# Stepwise mutation of an antibody Fv against a YugN-like family protein

Target, a YugN-like family protein from Thermoactinomycetaceae: MRLLAKRITGIVCPRRVIDQTLTSQGFVRRRQHPPVYDIQIEDVASGTVYRLRIPTDSPHPDLGSSDETLLRLGPPSIRCNKSMKGHLRNQPIPSSVLTAANEKIAEIASYLRTPSYR

Starting Fv, numbered sequentially within each chain: VH: EVQLVQSGAEVKKPGSSVKVSCKASGYTGPYDIVHWVRQAPGQGLEWIGYIIPEYGLAKYAQKFQGRVTLTSDKSTSTAYMELSSLRSEDTAVYYCARGSITYPPMVVWGQGTTVTVSS VL: DIQMTQSPSSLSASVGDRVTITCRASEHIYNLVSWYQQKPGKVPKLLIYNDDELEEGVPSRFSGSGSGTDFTLTISSLQPEDVATYYCQHTWDPPFTFGQGTRLEIK

Predicted starting complex, target first:
Amino acid sequence: MRLLAKRITGIVCPRRVIDQTLTSQGFVRRRQHPPVYDIQIEDVASGTVYRLRIPTDSPHPDLGSSDETLLRLGPPSIRCNKSMKGHLRNQPIPSSVLTAANEKIAEIASYLRTPSYR
Amino acid sequence: EVQLVQSGAEVKKPGSSVKVSCKASGYTGPYDIVHWVRQAPGQGLEWIGYIIPEYGLAKYAQKFQGRVTLTSDKSTSTAYMELSSLRSEDTAVYYCARGSITYPPMVVWGQGTTVTVSS
Amino acid sequence: DIQMTQSPSSLSASVGDRVTITCRASEHIYNLVSWYQQKPGKVPKLLIYNDDELEEGVPSRFSGSGSGTDFTLTISSLQPEDVATYYCQHTWDPPFTFGQGTRLEIK
Repeated sequence: MRLLAKRITGIVCPRRVIDQTLTSQGFVRRRQHPPVYDIQIEDVASGTVYRLRIPTDSPHPDLGSSDETLLRLGPPSIRCNKSMKGHLRNQPIPSSVLTAANEKIAEIASYLRTPSYR
Repeated sequence: EVQLVQSGAEVKKPGSSVKVSCKASGYTGPYDIVHWVRQAPGQGLEWIGYIIPEYGLAKYAQKFQGRVTLTSDKSTSTAYMELSSLRSEDTAVYYCARGSITYPPMVVWGQGTTVTVSS
Repeated sequence: DIQMTQSPSSLSASVGDRVTITCRASEHIYNLVSWYQQKPGKVPKLLIYNDDELEEGVPSRFSGSGSGTDFTLTISSLQPEDVATYYCQHTWDPPFTFGQGTRLEIK
């Protein structure tokens, strides 16, 4: 099982739409520019906490900074956070954590996919 | 349904300019991208650039920087490609194609405009 | 600029054959590859976007796959109407370059 990053990577939406959608799914916007969105996922079996991160960039940076600024979703990633004081840091990501992350990615894709202008 | 209708064929001399139009019929949205692509005789597709009509923002392939200008007129739903300092190598069919900022692939294509550059 | 390299340049196959065409990006483009079909005398037509998503109205014998830099267009059972030139294109960072094309013919 792997992270289904391709379902959201490359999606472009107004900043306000990305912000509203990701935060409604439990993500926290970090203060980085362009913003990064994080959500924590706990593996109850080990007590280890993982962070699912969705980065963004500006596909057209010369359009300025506002709620109507367009952001592009970059590839999501998962990293292990310290919850067991460094215990087993190099372990594979548990399938339960990947399943939870992929469910979040699927929900985001469902909300952000805009009908084609075809 | 969206359709793209391009201006007619052009015969030009080296050193001159050509301006090809591309009129959209049907709904166009605020996130539209109009791409321009050319195809020399017997050759493959070559991406020239795009314009986002809502913002008047254009991007170009480096090969065409300084010779191509993409513009649009929102009131007529028409995009334009102007290519200057024409050479015989610019002989090609020029296409416009439509996608969007949120769906960049070229879903709808114009019929093409043949530009012939000959001395 | 991101370069897209297609192979083969041309191929001949019989009706009913499985056909594969490959495309390699010079940089990681994630899944943002599209495939176009251009039949003789016609304008190009979008077949596949986002690596493996089939455009509306495209026959199911067409499929895409790949990862990162290596992508494949497959025709599961070649039909006479599939005679065309096929192009890949990326849509990650402009310029949105095309591959050089693959000409497909029937034996």

All structures and outcomes described here were computed, and no affinity was measured.

Step 1. VH Ser100 to Leu, VH Ile101 to Phe and VH Pro104 to Tyr, all in CDR-H3, gave higher predicted affinity than the starting design. Leu100 kept the serine's contact with target Tyr117 and also reached Thr114. Phe101, like the isoleucine, lay against target Val12 and Leu70, and Tyr104 met Val12 where the proline had made no lasting contact. Nearby, VH Tyr31 gained target Thr114 and VH Tyr103 gained Arg113, while VH Ile52 lost target His60 and VH Tyr55 lost Leu63. The larger side chains probably buried more nonpolar surface, although their separate contributions were unknown. All three mutations were carried forward.

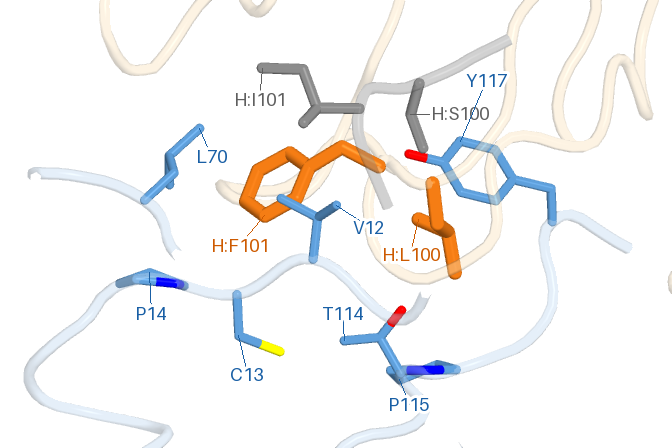
VH Ile101 to Phe and Ser100 to Leu near target Val12, Leu70, Thr114 and Tyr117, with old side chains in gray, new ones in orange and target residues in blue. Each close-up shows one of several predicted models, with close polar atoms joined by dashes; the text follows the consensus of the predictions, so the two can differ.

Step 2. VH Tyr55 to Glu with VL Asp52 to Tyr was strongly disfavored by the calculation. In the best design so far, VH Tyr55 (CDR-H2) rested on target Thr69 and Leu70, and VL Asp52 (CDR-L2) formed a salt bridge with target Lys6. The variant could not be placed reliably on the target, so its contacts were unknown. A charge beside Leu70 and the removal of a partner for Lys6 were possible causes. The pair was discarded.

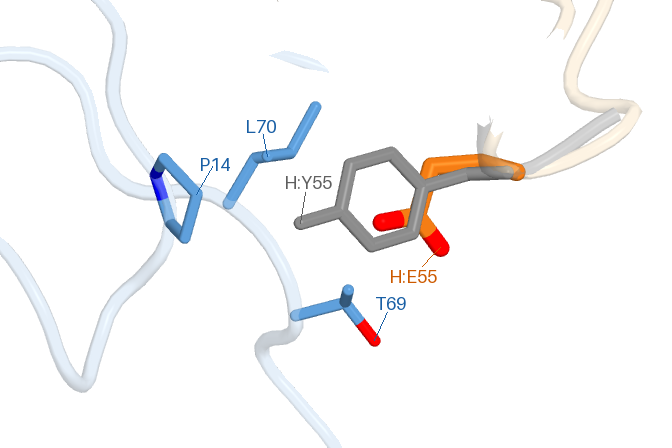
VH Tyr55 to Glu near target Pro14, Thr69 and Leu70, with the variant laid onto the earlier design's pose.

Step 3. VH Leu100 to Asp, VL Tyr30 to Trp and VL Trp92 to Gly lowered predicted affinity. VH Asp100 still touched target Tyr117 but no longer Thr114. In CDR-L3, Gly92 preserved the backbone hydrogen bond to target Arg72 but lost the indole's packing against Thr9, Gly10 and Arg72. In CDR-L1, Trp30 added target Arg72 and Gly74 to the tyrosine's contacts with Thr9 and Pro75. The lost nonpolar contact may have outweighed that gain, and the set was not retained.

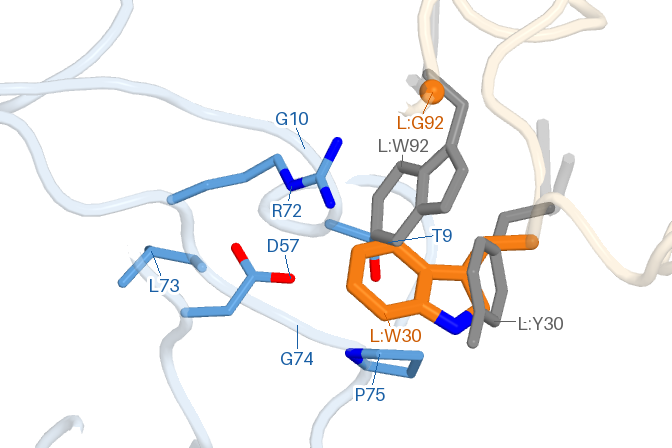
VL Tyr30 to Trp and Trp92 to Gly near target Thr9, Gly10, Arg72 and Pro75.

Step 4. VH Phe101 to Tyr, VH Thr102 to Trp and VH Val107 to Tyr made the Fv much less likely to bind, by the model. Phe101 had covered target Val12 and Leu70. Thr102 had only grazed target Gly10 through Cys13, Leu112 and Thr114, and Val107 had grazed Tyr117. No dependable pose emerged for the variant, which was rejected. With so many neighbors around position 102, crowding by tryptophan was a plausible but unconfirmed explanation.

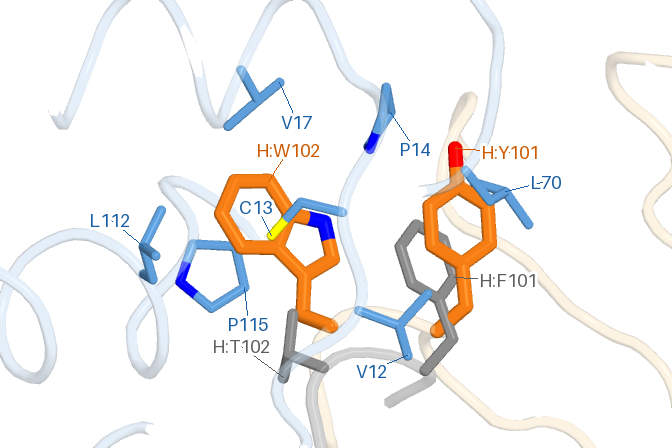
VH Thr102 to Trp and Phe101 to Tyr near target Val12, Cys13, Leu70 and Leu112.

Step 5. VH Thr28 to Ile (CDR-H1) and VH Pro105 to Val (CDR-H3) were together expected to enhance affinity. Neither position held a steady contact with the target before or after. Elsewhere, VH Lys59 gained a hydrogen bond to the backbone of target Pro59, VH Tyr103 gained target Ile11, and VL Trp92 lost target Thr9. Direct contacts did not explain the result, which may have reflected a change in loop shape. Both mutations joined the best design so far.

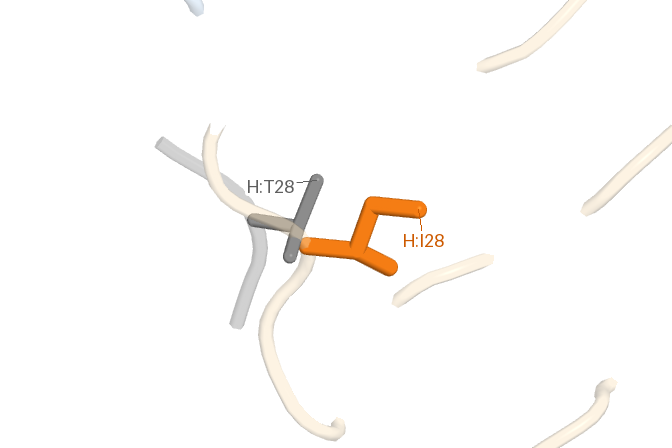
VH Thr28 to Ile, with no target residue close enough to be drawn.

Step 6. VH Arg98 to Gly with VL Asp52 to Asn left predicted affinity about the same. Arg98, at the base of CDR-H3, had lain against target Tyr117, which glycine only brushed, and VH Asp32 lost its hydrogen bond to that tyrosine. Neutral VL Asn52 gave up the salt bridge to target Lys6, while VL Gly66 gained a backbone hydrogen bond to it. The lost contacts therefore seemed dispensable or compensated, suggesting that the missing salt bridge alone did not account for step 2. Neither mutation was adopted.

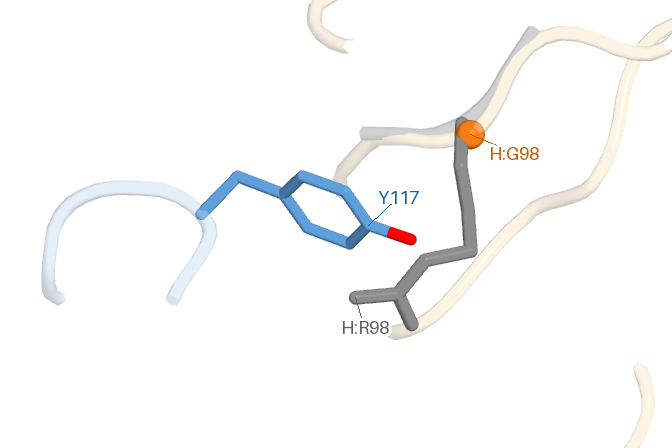
VH Arg98 to Gly beside target Tyr117.

Step 7. Predicted affinity was far lower with VH Tyr31 to Thr, VH Leu57 to Asn and VL Tyr30 to Trp. VH Tyr31 (CDR-H1) had packed against target Pro14, whereas threonine merely skimmed Thr114. VH Asn57 (CDR-H2) stayed against target His60 and Leu63, and VL Trp30 against target Thr9 and Pro75. The bond from VH Lys59 to target Pro59 disappeared. Placing a polar amide where leucine had met Leu63 may have been costly, but no single cause could be isolated. The variant was dropped.

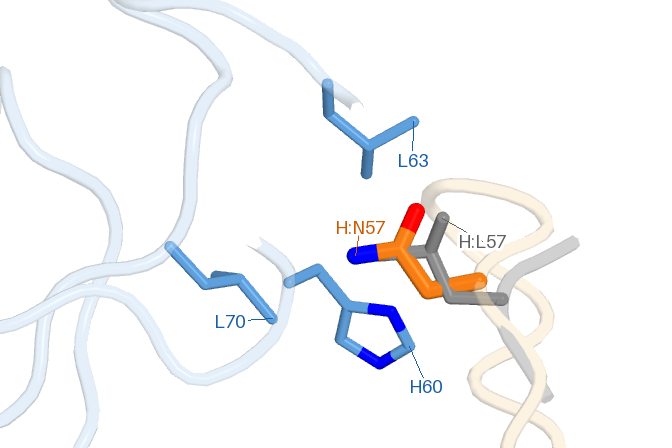
VH Leu57 to Asn near target His60, Leu63 and Leu70.

Step 8. VH Leu57 to Phe and VH Phe101 to Pro were expected to hurt considerably. Phe57 retained target His60 but lost Leu63. The ring of Phe101 had spanned target Val12, Pro14 and Leu70, while proline made only slight contact with Val12. Uncovering this hydrophobic patch was a likely contributor, and proline may also have distorted CDR-H3. The best design so far was unchanged.

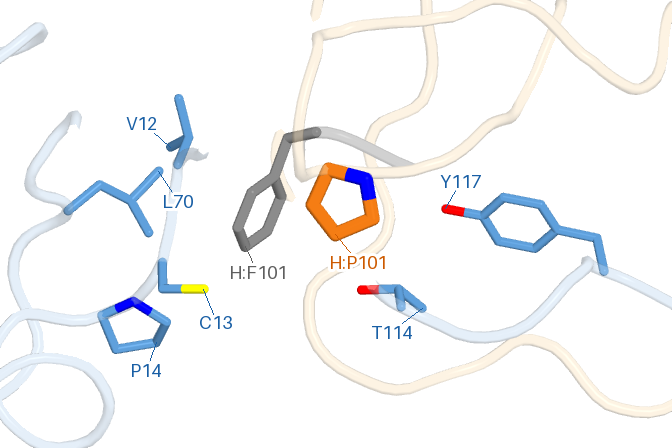
VH Phe101 to Pro near target Val12, Pro14 and Leu70.

Step 9. The calculation heavily disfavored VH Thr102 to Pro with VL Trp92 to Phe. Thr102 had made a backbone-to-backbone hydrogen bond with target Val12 and another hydrogen bond to Thr114. Proline kept the former and leaned on target Ile11, but lost the bond to Thr114. VL Phe92 reproduced the tryptophan's packing and backbone bond with target Arg72. VH Lys59 again lost its bond to target Pro59. Together with step 4, this suggested that VH position 102 suited a small polar residue, although the smaller VL ring could also have mattered. Both mutations were set aside.

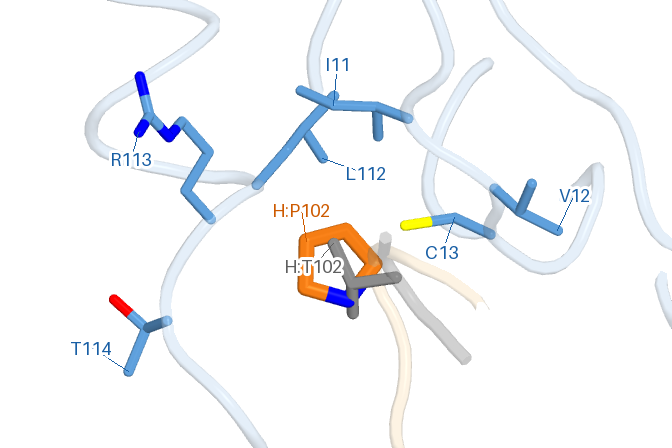
VH Thr102 to Pro near target Ile11, Val12 and Thr114.

Step 10. VH Tyr31 to Arg and VH Phe101 to Tyr produced no clear change in predicted affinity. Arg31 exchanged the tyrosine's packing against target Pro14 for light contacts with Cys13, Pro14, Val17, Leu112 and Thr114. Tyr101 covered target Val12, Pro14 and Leu70 as phenylalanine had. Either ring thus appeared acceptable at position 101, pointing to the other mutations in step 4, and an aromatic residue did not seem essential at VH position 31. The pair was not carried forward.

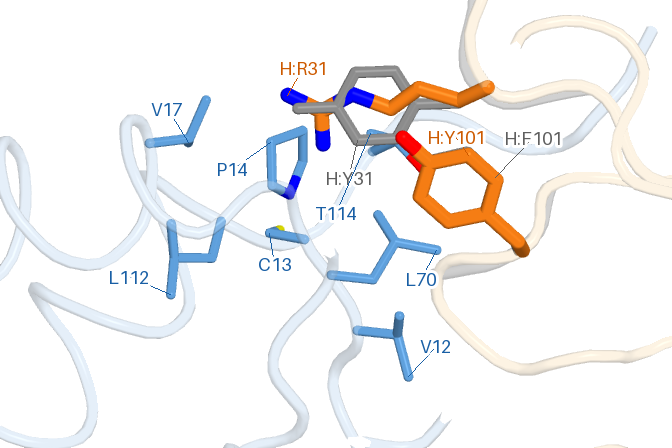
VH Phe101 to Tyr and Tyr31 to Arg near target Val12, Pro14, Val17 and Leu70.

Step 11. VH Ala58 to Thr with VL Asn31 to Gln was favored by the calculation. In CDR-H2, both alanine and threonine made only marginal contact with target His60. In CDR-L1, Gln31 kept the asparagine's packing against target Lys6 and hydrogen bond to its backbone, and added a bond to the backbone of Thr9. VH Tyr31 also gained target Cys13, while VL Glu56 lost its salt bridge to target Arg118. The longer reach of the glutamine amide offered a plausible explanation, though it was not tested alone. Both mutations were kept.

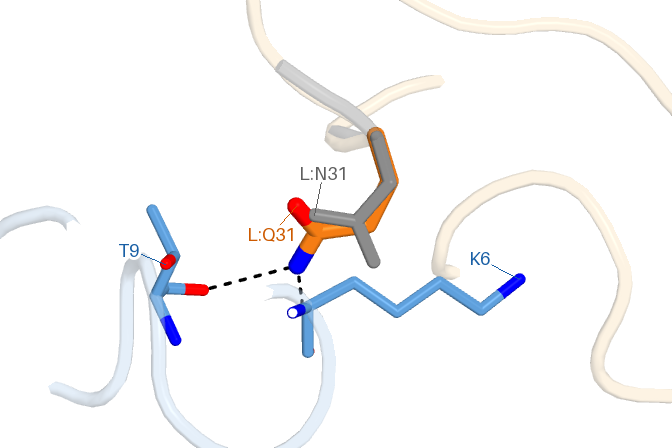
VL Asn31 to Gln beside target Lys6 and Thr9.

Step 12. With VH Tyr55 to Asn, VH Leu57 to Phe and VL Glu53 to Ser, the Fv was less likely to bind, by the model. Asn55 retained little of the tyrosine's contact with target Leu70, whereas Phe57 met target His60, Leu63 and Leu70 as leucine had. In CDR-L2, Ser53 could not replace the glutamate's salt bridge to target Arg113, and VH Tyr103 also lost contact with that arginine. Poorer coverage of Leu70 and Arg113 may have been responsible. None of the mutations was retained.

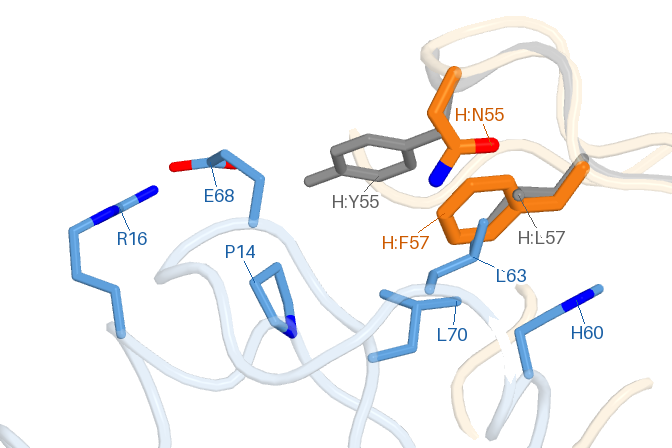
VH Leu57 to Phe and Tyr55 to Asn near target His60, Leu63 and Leu70.

Step 13. VH Leu57 to Glu, VH Gly99 to Ser and VL Glu53 to Val were expected to reduce affinity sharply. Glu57 hydrogen-bonded to target His60 but left Leu63 and Leu70, which offered nothing to a carboxylate. In CDR-H3, Ser99 lost the glycine's faint contact with target Tyr117, and VL Val53 removed the salt bridge to target Arg113. VH Tyr31 also lost target Cys13 and Thr114, and VH Asp32 its bond to target Tyr117. The new hydrogen bond apparently could not offset these losses, and the variant was discarded.

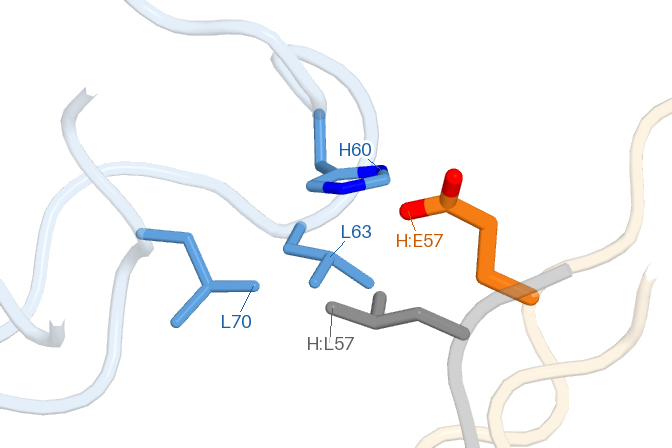
VH Leu57 to Glu near target His60, Leu63 and Leu70.

Step 14. VH Asp32 to Val with VL Gln31 to Pro gave much lower predicted affinity. Val32, in CDR-H1, lost the hydrogen bond to target Tyr117. VL Pro31 still touched target Lys6 but, lacking a donor, made no bonds to the backbone of Lys6 or Thr9. VH Phe101 also lost target Pro14, and VH Thr102 its bond to target Thr114. Because the Tyr117 bond had vanished without clear cost in step 6, the missing amide or altered loop shapes seemed likelier causes. The pair was rejected.

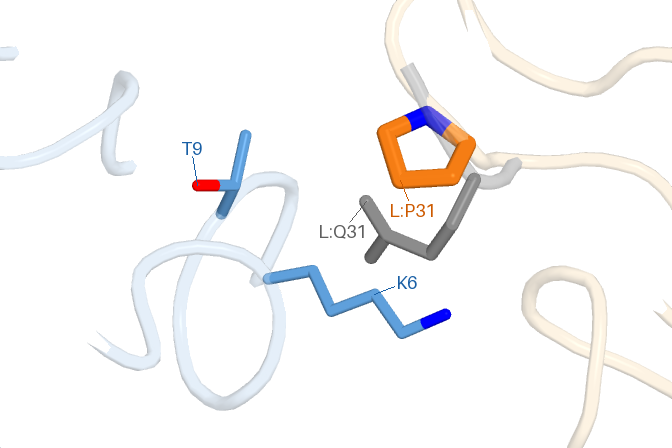
VL Gln31 to Pro beside target Lys6 and Thr9.

Step 15. VH Ile52 to Ala and VH Tyr104 to Val were strongly disfavored by the calculation. Ile52 (CDR-H2) had lightly touched target His60 and Leu70, and Tyr104 had rested on target Val12. Neither smaller residue held a steady contact. VH Tyr31, Lys59 and Tyr103 also lost interactions with target Cys13, Pro59 and Gly10, respectively, suggesting that the lost bulk had supported the surrounding loops. Neither mutation was kept.

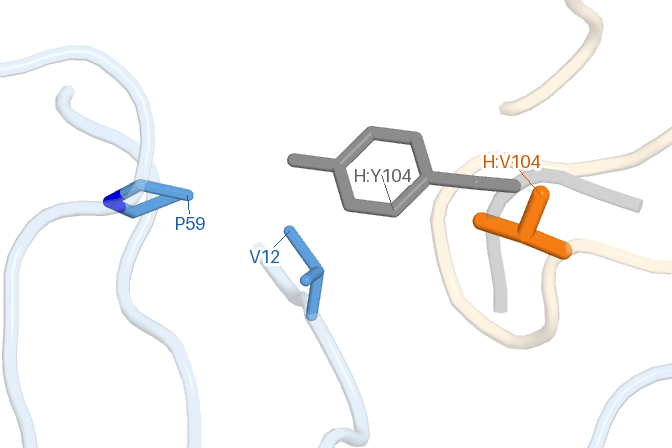
VH Tyr104 to Val near target Val12 and Pro59.

The best design overall came from step 11 and combined the mutations of steps 1, 5 and 11. Its predicted affinity was far higher than that of the starting Fv, and its interface was modelled with confidence.

Final Fv: VH: EVQLVQSGAEVKKPGSSVKVSCKASGYIGPYDIVHWVRQAPGQGLEWIGYIIPEYGLTKYAQKFQGRVTLTSDKSTSTAYMELSSLRSEDTAVYYCARGLFTYYVMVVWGQGTTVTVSS VL: DIQMTQSPSSLSASVGDRVTITCRASEHIYQLVSWYQQKPGKVPKLLIYNDDELEEGVPSRFSGSGSGTDFTLTISSLQPEDVATYYCQHTWDPPFTFGQGTRLEIK

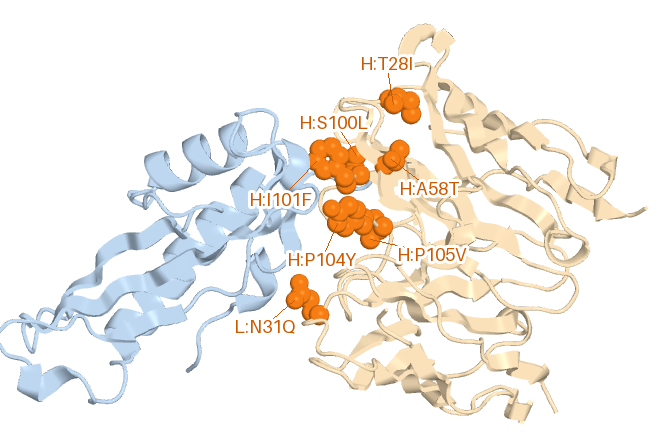
The final complex, with the target in pale blue, the Fv in pale orange and side chains that differ from the start as orange spheres.

Because mutations were always made in groups, the preferences at individual positions remained inferences. The predictions favored hydrophobic coverage of target Val12, Pro14 and Leu70, with Phe or Tyr at VH position 101 and large rings at VH positions 104 and 55. They also favored VH Leu100 against target Thr114 and Tyr117, and VH Leu57 against target His60, Leu63 and Leu70. VH Thr102 supplied a small polar side chain for target Thr114 while pairing its backbone with Val12.

In VL, the predictions favored Gln31 as a donor to the backbone of target Lys6 and Thr9, Trp92 against target Arg72, and Glu53 opposite target Arg113. VL Asp51 and Asp93 formed further salt bridges to target Lys6 and Arg72 but were never varied, while VL Asp52 and VH Arg98 appeared replaceable. The calculations argued against polar or charged replacements at VH positions 55, 57 and 100, smaller residues at VH positions 52 and 104 or VL position 92, tryptophan at VH position 102, and proline at VH positions 101 and 102 or VL position 31.